# Antibody replacements against a Bacillota plasmid stabilization protein

The target is a plasmid stabilization protein from Bacillota.

Target sequence: MNQNYKIVINKNALKFINKQDTQQRKRILSAIYGLPKGDVKKLKGNEYYRLRIGDIRVIFTKNDKELIILVIDIGNRGQVYEGL

Starting antibody Fv, numbered sequentially along each chain: VH: EVQLLESGGGLVQPGGSLRLSCAASGFISSKYIMSWVRQAPGKGLEWVSSIWEILDLKYYADSVKGRFTISRDNSKNTLYLQMNSLRAEDTAVYYCARTDFSSGRDGYPMDVWGQGTTVTVSS VL: QAVLTQPASLSASPGASASLTCTLRSGFSVGSYDIYWYQQKPGSPPQYLLRYKSDSDKQQGSGVPSRFSGSKDASANAGILLISGLQSEDEADYYCMIGHSDGEVFGGGTKLTVL

Predicted complex (target, then binder):
């Protein structure tokens, strides 16, 4: 639990995390709970951000007024929809 | 000030049952991955079970699946290990351990360990 | 077919260096894993030392002296804990660990004697 943001992870992202082995689950969760730090870029044409963890991409929204980060999708490169 | 204290160990016959407790203080244990790790006399460390509260998931080593159940009582900030159908090879010091992953990319070791509680399974 | 293999014992002199190996079984590539290292002194629980993935992705445990360091030998498929400037207090059992499948896997441990 870093910074002043509450982290919320949607069910589909949790499913992806649960399918990973222990090492990868640890790395993914650690990176998510370090948000907004990390390899983060704002996606063009929408209000989403992307966190990169090696070949894994995490798509999230950041509400600065309510201090909430919502993880909405996670997958390998090419499995995360660019048209969000 | 961050501490883990195991209790509930003792002498039990094969086929018997025992419940271990791990009282956490100085932090909210439901925000961490909590694990049981055991060490047989003169032997190495063996991971037994983990509870990943954030994912609402529990994991077990193959050697204990179906016999051991990890659980948590959040009102008491306490981790449990219910051990059933005990065998001689379950004889060990049982440690509880905390994995902190809130620091992001700095790693996620088992950074806090209790002193252990001893379980002896013997006729 | 242990996943992680460590030599049972190792001896070294005060002031020298000790290189503790943690070899992954065939089918595992050491380059793919975070290697965690723990120290255990008699009568005490283990204590976290460090994690090594690569030179750009590693972590020293809180209060752990810089003479403890991690590396990897890819040709041996092994993680390495290097302890330089050995002191008598470094005499202990050392365990490596990786995350694998549903949980954690420890090596068998190395007893380091400082003589």
């Amino acid at each position: 639990m870093n910074q002043n943001y509450k982290i919320v992870i949607n069910k589909n992202a949790l499913k992806f995390i649960n399918k990973q082995d222990t090492q990868q689950r640890k790395r993914i969760l650690s990176a998510i709970y370090g948000l907004p730090k990390g390899d983060v870029k704002k996606l063009k044409g929408n209000e989403y951000y992307r966190l990169r963890i090696g070949d894994i991409r995490v798509i999230f929204t950041k509400n600065d007024k309510e201090l909430i980060i919502l993880v909405i999708d996670i997958g390998n490169r090419g499995q995360v929809y660019e048209g969000l | 000030e961050v501490q883990l204290l195991e209790s509930g160990g003792g002498l039990v016959q094969p086929g018997g049952s025992l419940r271990l407790s791990c009282a956490a203080s100085g932090f909210i244990s439901s925000k961490y991955i909590m694990s049981w790790v055991r060490q047989a006399p003169g032997k190495g460390l063996e991971w037994v079970s983990s509870i990943w509260e954030i994912l609402d998931l529990k994991y077990y080593a193959d050697s204990v699946k179906g016999r051991f159940t990890i659980s948590r009582d959040n009102s008491k900030n306490t981790l449990y290990l219910q051990m059933n159908s005990l065998r001689a090879e379950d004889t060990a010091v049982y440690y509880c351990a905390r994995t902190d992953f809130s620091s992001g990319r700095d790693g996620y070791p088992m950074d806090v360990w209790g002193q252990g509680t001893t379980v002896t399974v013997s006729s | 077919q242990a996943v992680l293999t460590q030599p049972a014992s190792l001896s070294a002199s005060p002031g020298a260096s000790a290189s503790l190996t943690c070899t992954l079984r065939s089918g595992f590539s050491v380059g793919s894993y975070d290697i965690y290292w723990y120290q255990q002194k008699p009568g005490s629980p283990p204590q976290y030392l460090l994690r090594y993935k690569s030179d750009s992705d590693k972590q020293q445990g809180s209060g752990v002296p810089s003479r403890f360091s991690g590396s990897k030998d890819a040709s041996a498929n092994a993680g390495i804990l290097l302890i330089s400037g050995l002191q008598s207090e470094d005499e202990a059992d050392y365990y490596c660990m990786i995350g694998h499948s549903d949980g954690e896997v420890f090596g068998g441990g190395t007893k380091l004697t400082v003589l």

All structures and outcomes here are computed, and none has been confirmed by experiment.

## Heavy-chain Phe101 to Thr, light-chain Tyr33 to His

In the starting design, the first template, heavy-chain Phe101 rests against target Leu29, Ser30 and Tyr33, and light-chain Tyr33 against target Gln23. The variant with Thr and His is predicted to bind worse. It has no reliable pose, so lost aromatic packing is only a possible cause.

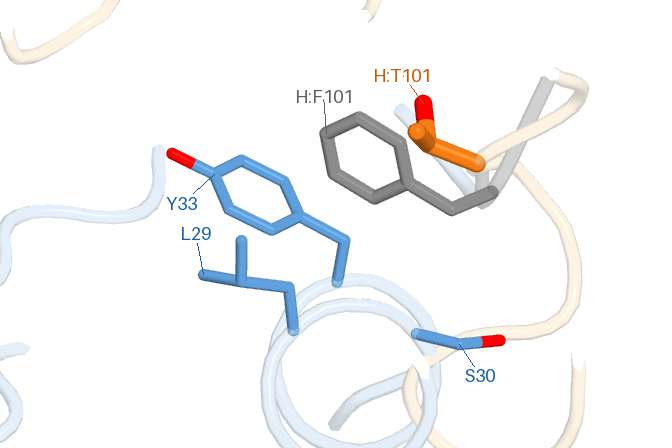
Heavy-chain Phe101 to Thr, overlaid on the template pose, with the old side chain gray, the new one orange, and target Leu29, Ser30 and Tyr33 blue. Here and below, any dashes link polar atoms that lie close in one sampled model; the description keeps to bonds found in a majority of the models.

## Heavy-chain Ser102 to Gly, light-chain Gly103 to Arg

Heavy-chain Ser102 touches target Met1, while light-chain Gly103 makes a backbone hydrogen bond to target Thr22. The variant complex is expected to be less tight than the template's. Its geometry is uncertain, but arginine may crowd a loop that runs close to the target.

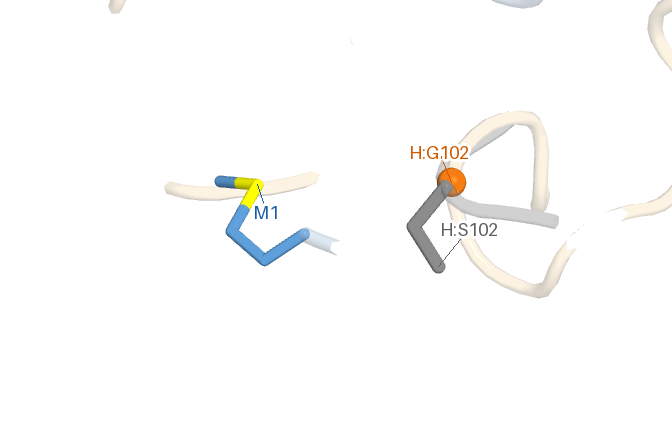
Heavy-chain Ser102 to Gly, overlaid on the template pose near target Met1.

## Heavy-chain Leu57 to Asp, light-chain Gly103 to Arg

Heavy-chain Leu57 lies against target Asn18, and light-chain Gly103 bonds to target Thr22. In this mutant, predicted binding is diminished. No dependable pose emerges, and the arginine, though shared with the previous variant, cannot be blamed alone.

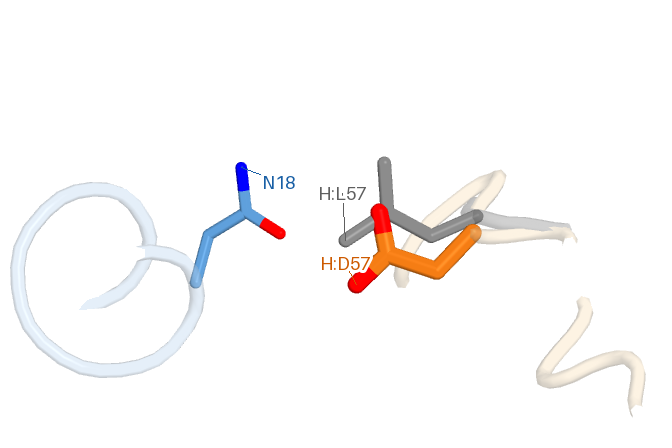
Heavy-chain Leu57 to Asp, overlaid on the template pose near target Asn18.

## Light-chain Ser101 to Gly

Light-chain Ser101, in CDR-L3, holds target Thr22 through backbone hydrogen bonding. Given glycine here, the antibody is predicted to bind more readily, and it becomes the template. The backbone-to-backbone bond survives. Glycine may suit this turn because it needs less room and allows a wider range of backbone angles.

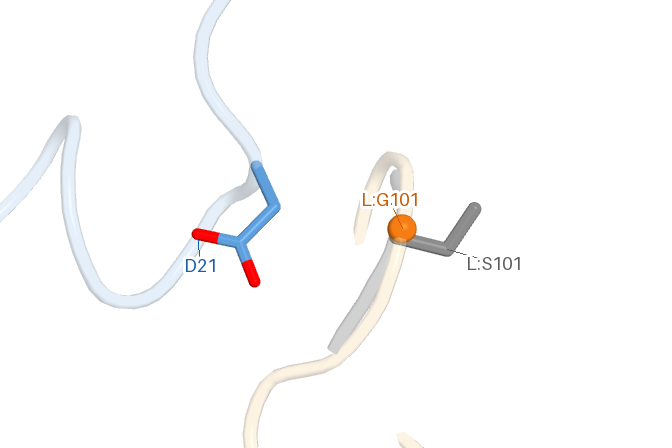
Light-chain Ser101 to Gly, with target Asp21.

## Heavy-chain Tyr108 to Met, light-chain Tyr33 to Ala

Heavy-chain Tyr108, in CDR-H3, covers Lys26, Arg27 and Ser30 on a target helix, while light-chain Tyr33 now only grazes target Gln23. With these replacements, the modelled interaction is severely undermined. Removing both rings may cost contact surface, although the variant cannot be placed reliably.

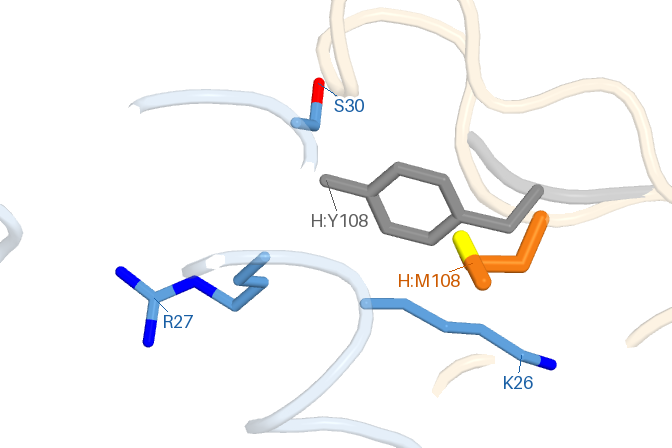
Heavy-chain Tyr108 to Met, overlaid on the template pose near target Lys26, Arg27 and Ser30.

## Heavy-chain Ser103 to Lys, light-chain Asp57 to Val and Glu104 to Asp

Heavy-chain Ser103 brushes target Ser30, light-chain Asp57 has no lasting contact, and light-chain Glu104 forms a salt bridge with target Lys26. Taking on all three replacements improves predicted binding, and this variant becomes the template.

Light-chain Asp104 keeps the salt bridge, the new lysine and valine stay peripheral, and heavy-chain Phe101 gains packing against target Ser30. The shorter acid may hold the charge pair more compactly, but its share of the gain is unknown.

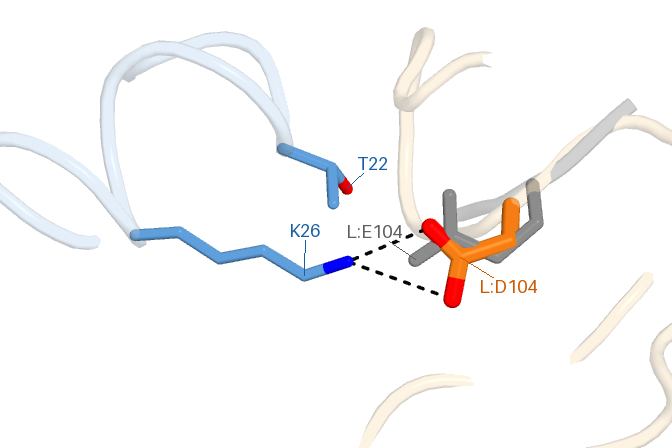
Light-chain Glu104 to Asp, with target Thr22 and Lys26.

## Heavy-chain Leu55 to Tyr and Tyr59 to Thr

In CDR-H2, heavy-chain Leu55 meets target Leu14 and Leu29, while heavy-chain Tyr59 hydrogen-bonds to target Asn18 and Arg25 and lies along the latter. The variant is predicted to bind worse.

Heavy-chain Tyr55 bonds to the backbone of target Ile9 but leaves Leu29. Heavy-chain Thr59 scarcely reaches target Arg25, which also loses its bond to light-chain Asp102. These losses probably outweigh the new contacts, including added packing by heavy-chain Trp52 and Leu57.

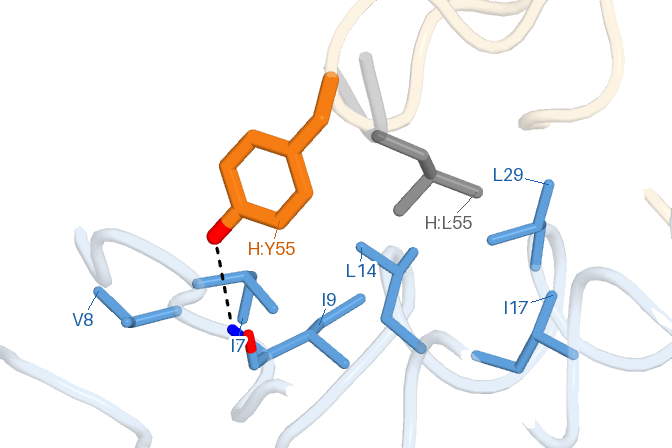
Heavy-chain Leu55 to Tyr, with target Ile9, Leu14, Ile17 and Leu29.

## Heavy-chain Thr99 to Ala, light-chain Gly101 to Ser

Heavy-chain Thr99 skims target Lys26, and light-chain Gly101 now makes backbone hydrogen bonds to target Thr22 and Arg25. The variant complex is computed to be far less tight than the template's. Its pose is unresolved, but the result agrees with the earlier preference for glycine.

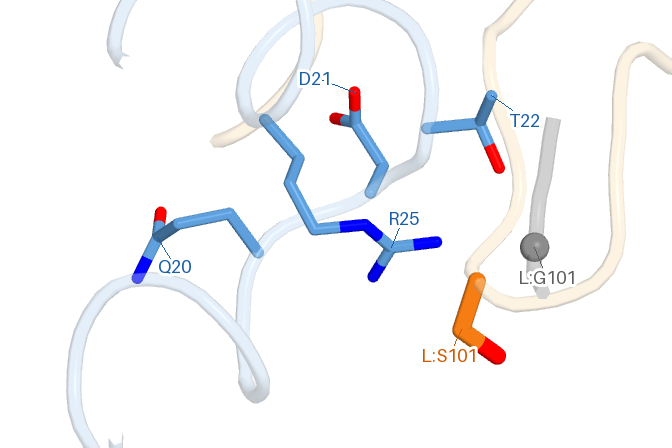
Light-chain Gly101 to Ser, with target Gln20, Asp21, Thr22 and Arg25.

## Heavy-chain Phe101 to Asn, light-chain Gly101 to Asn

Heavy-chain Phe101 sits among target Met1, Leu29, Ser30 and Tyr33, while light-chain Gly101 bonds to target Thr22 and Arg25. Predicted binding of this mutant is greatly diminished, and no trustworthy pose results. Asparagine may be too polar for the first site and too large for the second.

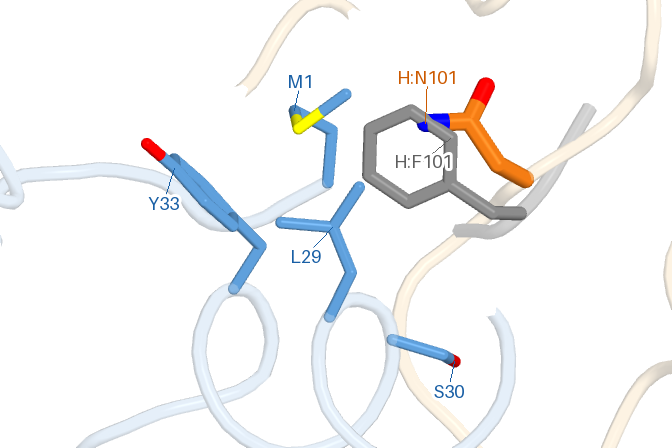
Heavy-chain Phe101 to Asn, overlaid on the template pose near target Met1, Leu29, Ser30 and Tyr33.

## Heavy-chain Ser30 to Arg and Ser102 to Val, light-chain Gly101 to Ser

Heavy-chain Ser30 has no stable contact, heavy-chain Ser102 grazes target Met1 and Ser30, and light-chain Gly101 bonds to target Thr22 and Arg25. So altered, the antibody is expected to bind far less readily.

The arginine finds no partner, and the valine hardly meets target Met1. Light-chain Ser101 keeps only the backbone-to-backbone bond with target Thr22, again suggesting that a side chain hampers this turn.

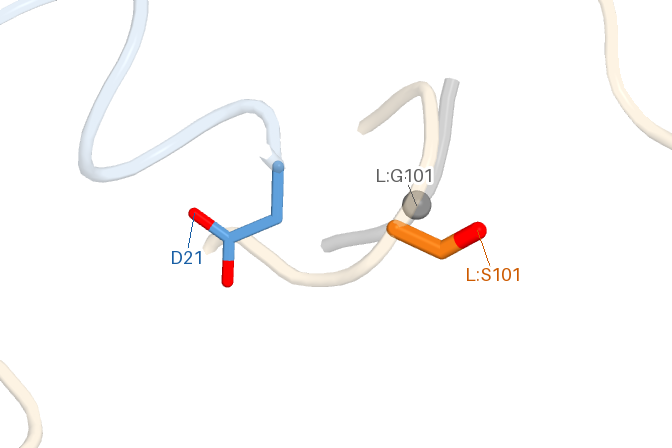
Light-chain Gly101 to Ser, with target Asp21.

## Heavy-chain Ile33 to Tyr and Tyr108 to Trp

Both original residues press against target Lys26, and heavy-chain Tyr108 also reaches target Arg27 and Ser30. Owing to these replacements, the predicted interaction is undermined.

Both new rings contact only target Lys26, and the pose shifts. Heavy-chain Trp52 loses target Arg25 and Lys26, heavy-chain Ile54 loses target Tyr33, and light-chain Lys53 nears the similarly charged target Arg27. The added bulk may lever the antibody out of position.

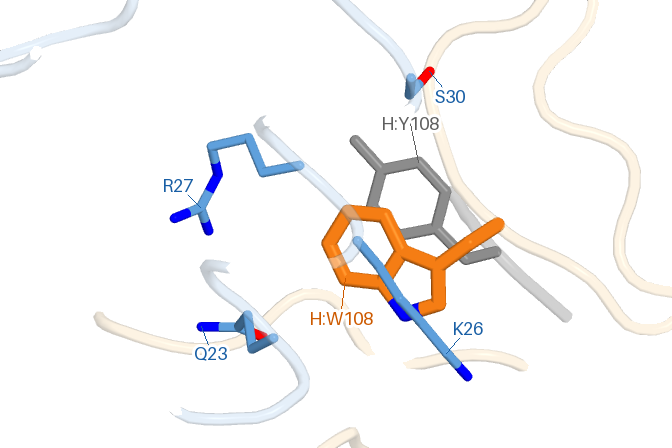
Heavy-chain Tyr108 to Trp, with target Gln23, Lys26, Arg27 and Ser30.

## Heavy-chain Leu57 to Asn and Ser102 to Ile

Heavy-chain Leu57 contacts target Asn18, and heavy-chain Ser102 lightly touches target Met1 and Ser30. Adopting both replacements brings a large predicted loss of binding. Without a settled pose, contacts cannot explain it.

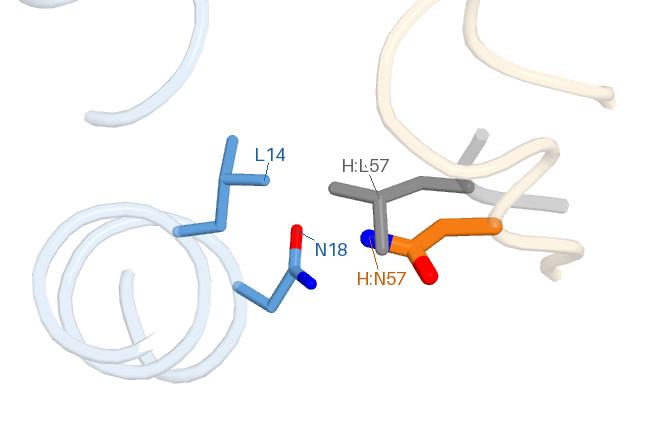
Heavy-chain Leu57 to Asn, with target Leu14 and Asn18.

## Heavy-chain Phe101 to Met and Tyr108 to Trp

Together, the original CDR-H3 rings cover target Met1, Lys26, Arg27, Leu29, Ser30 and Tyr33. The variant is predicted to bind far worse.

Heavy-chain Trp108 meets target Lys26, Leu29 and Ser30, and heavy-chain Arg105 gains target Ala31, but heavy-chain Met101 makes no lasting contact. A flexible hydrophobic chain seems a poor substitute for the flat phenyl ring, though the tryptophan may share responsibility.

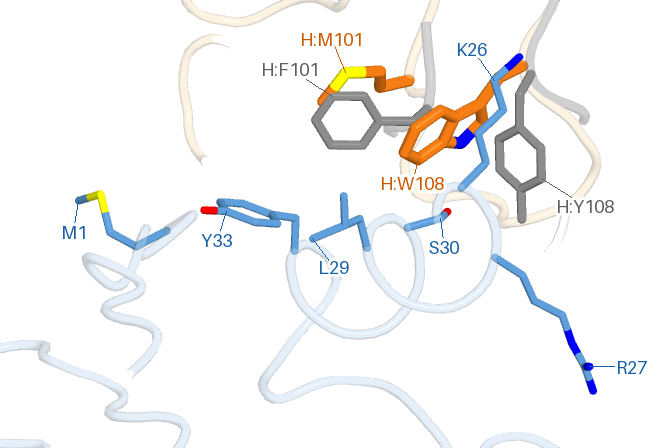
Heavy-chain Tyr108 to Trp and Phe101 to Met, with target Lys26, Leu29, Ser30 and Tyr33.

## Heavy-chain Tyr108 to Leu, light-chain Val57 to Asp

Heavy-chain Tyr108 spans target Lys26, Arg27 and Ser30, whereas light-chain Val57, in CDR-L2, has no regular partner. The variant complex is predicted to be tighter, and both replacements enter the template.

Heavy-chain Leu108 retains target Lys26 and Ser30. Target Arg27 now forms salt bridges with light-chain Asp34 and the restored Asp57, and light-chain Asp34 also bonds to target Gln23. The smaller leucine may free the arginine to reach these acids. That could offset its new proximity to the positive light-chain Arg51, and the lost contact between heavy-chain Phe101 and target Ser30.

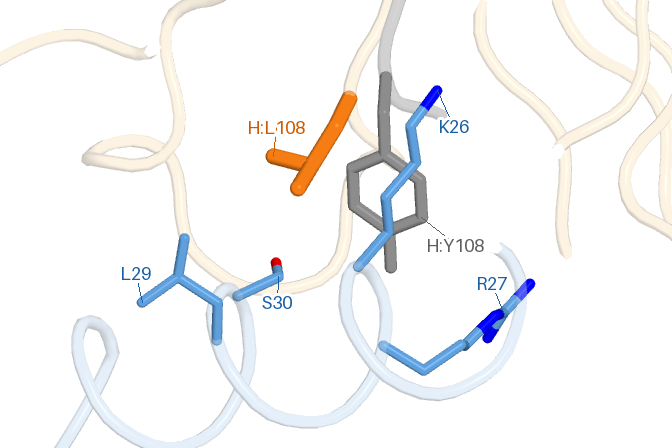
Heavy-chain Tyr108 to Leu, with target Lys26, Arg27, Leu29 and Ser30.

## Light-chain His100 to Leu

Light-chain His100 only skirts target Asp21, Thr22 and Gln23. In the leucine mutant, computed binding is sharply diminished and the pose is uncertain. Such faint contacts do not explain the loss; histidine may instead support the shape of CDR-L3.

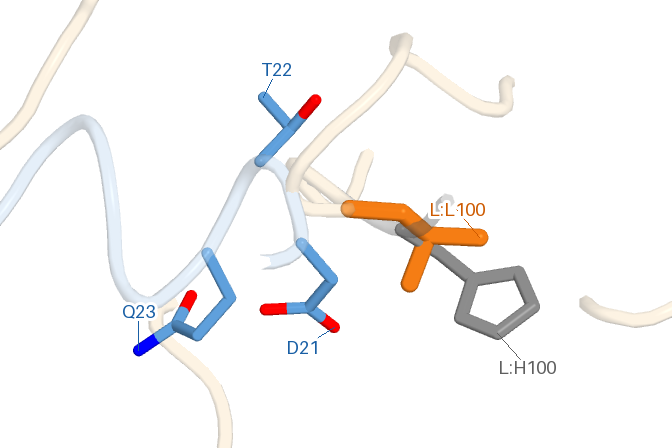
Light-chain His100 to Leu, overlaid on the template pose near target Asp21, Thr22 and Gln23.

## Light-chain Gly99 to Ser

Light-chain Gly99 likewise grazes target Asp21, Thr22 and Gln23. Carrying serine, the antibody is expected to bind less readily.

The serine touches target Thr22 and Gln23 and hydrogen-bonds to Lys26, but target Gln23 loses its packing with light-chain Tyr33 and a hydrogen bond with light-chain Asp34. The new contacts appear to displace more useful ones.

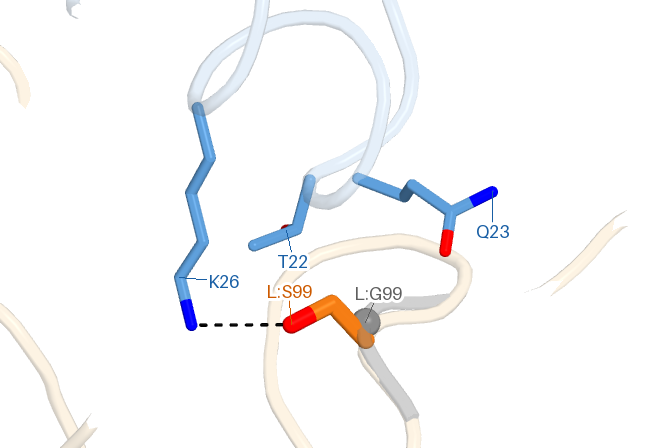
Light-chain Gly99 to Ser, with target Thr22, Gln23 and Lys26.

## Heavy-chain Leu57 to Asp and light-chain Gly103 to Arg, on the current template

Heavy-chain Leu57 still meets target Asn18, and light-chain Gly103 still bonds to target Thr22. With this pair, the modelled interaction is badly undermined. The direction is the same as before, and again no reliable pose reveals the cause.

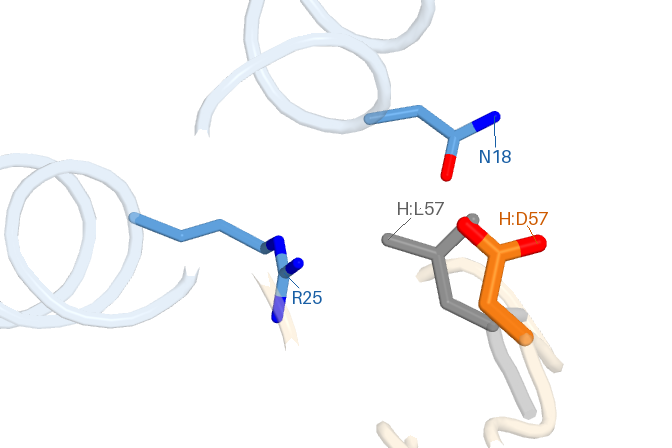
Heavy-chain Leu57 to Asp, overlaid on the template pose near target Asn18 and Arg25.

## Heavy-chain Leu57 to Ser and Asp106 to Gly

Heavy-chain Leu57 rests against target Asn18, while heavy-chain Asp106 just reaches target Ser30. Taking on both replacements yields a predicted improvement in binding, and both are kept.

Heavy-chain Ser57 hydrogen-bonds to target Asn18, although bonds from heavy-chain Tyr59 to target Arg25 and from heavy-chain Gly104 to target Ser30 disappear. A small hydroxyl plausibly suits the asparagine amide, and glycine may let CDR-H3 settle differently, but their effects cannot be separated.

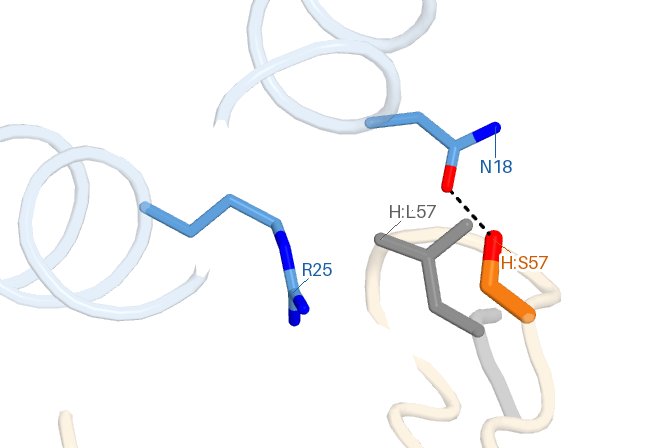
Heavy-chain Leu57 to Ser, with target Asn18 and Arg25.

## The resulting design

This last variant is the best overall, with a confidently modelled interface and far better predicted binding than the start. It carries heavy-chain Ser57, Lys103, Gly106 and Leu108, and light-chain Gly101 and Asp104.

Final sequence: VH: EVQLLESGGGLVQPGGSLRLSCAASGFISSKYIMSWVRQAPGKGLEWVSSIWEILDSKYYADSVKGRFTISRDNSKNTLYLQMNSLRAEDTAVYYCARTDFSKGRGGLPMDVWGQGTTVTVSS VL: QAVLTQPASLSASPGASASLTCTLRSGFSVGSYDIYWYQQKPGSPPQYLLRYKSDSDKQQGSGVPSRFSGSKDASANAGILLISGLQSEDEADYYCMIGHGDGDVFGGGTKLTVL

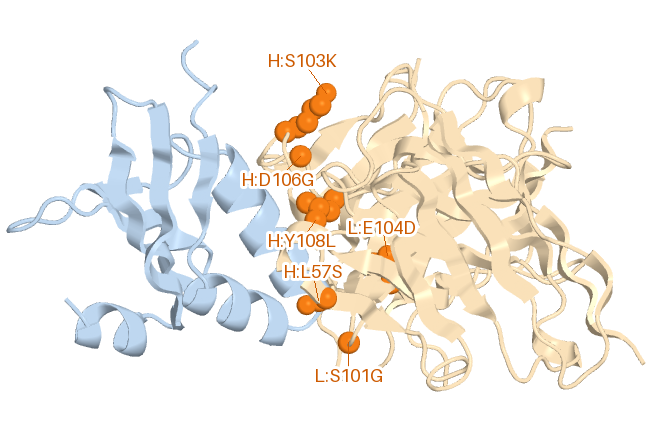
The final complex, with the target pale blue, the antibody pale orange, and side chains that differ from the start as orange spheres.

## What the target wants from a binder

On the heavy chain, the predictions favor hydrophobic cover for the target's helical surface: Phe101 against target Leu29 and Tyr33, supported by heavy-chain Trp52, Ile54, Leu55 and a moderately sized Leu108. Heavy-chain Ser57 and Tyr59 offer hydroxyl groups to target Asn18.

On the light chain, they favor acids facing the target's basic residues, with Asp34 and Asp57 at target Arg27 and Asp104 at target Lys26. CDR-L3 holds target Thr22 through backbone hydrogen bonds and fares best with glycines at 99, 101 and 103 and histidine at 100.

The clearest things to avoid, each isolated by a single replacement, are serine at light-chain 99 or 101 and leucine at light-chain 100. From combined replacements only, the predictions also disfavor losing the rings at heavy-chain 59 and 101 or light-chain 33, adding bulk at heavy-chain 33, 55 or 108, and placing Asp or Asn at heavy-chain 57 or Arg at light-chain 103.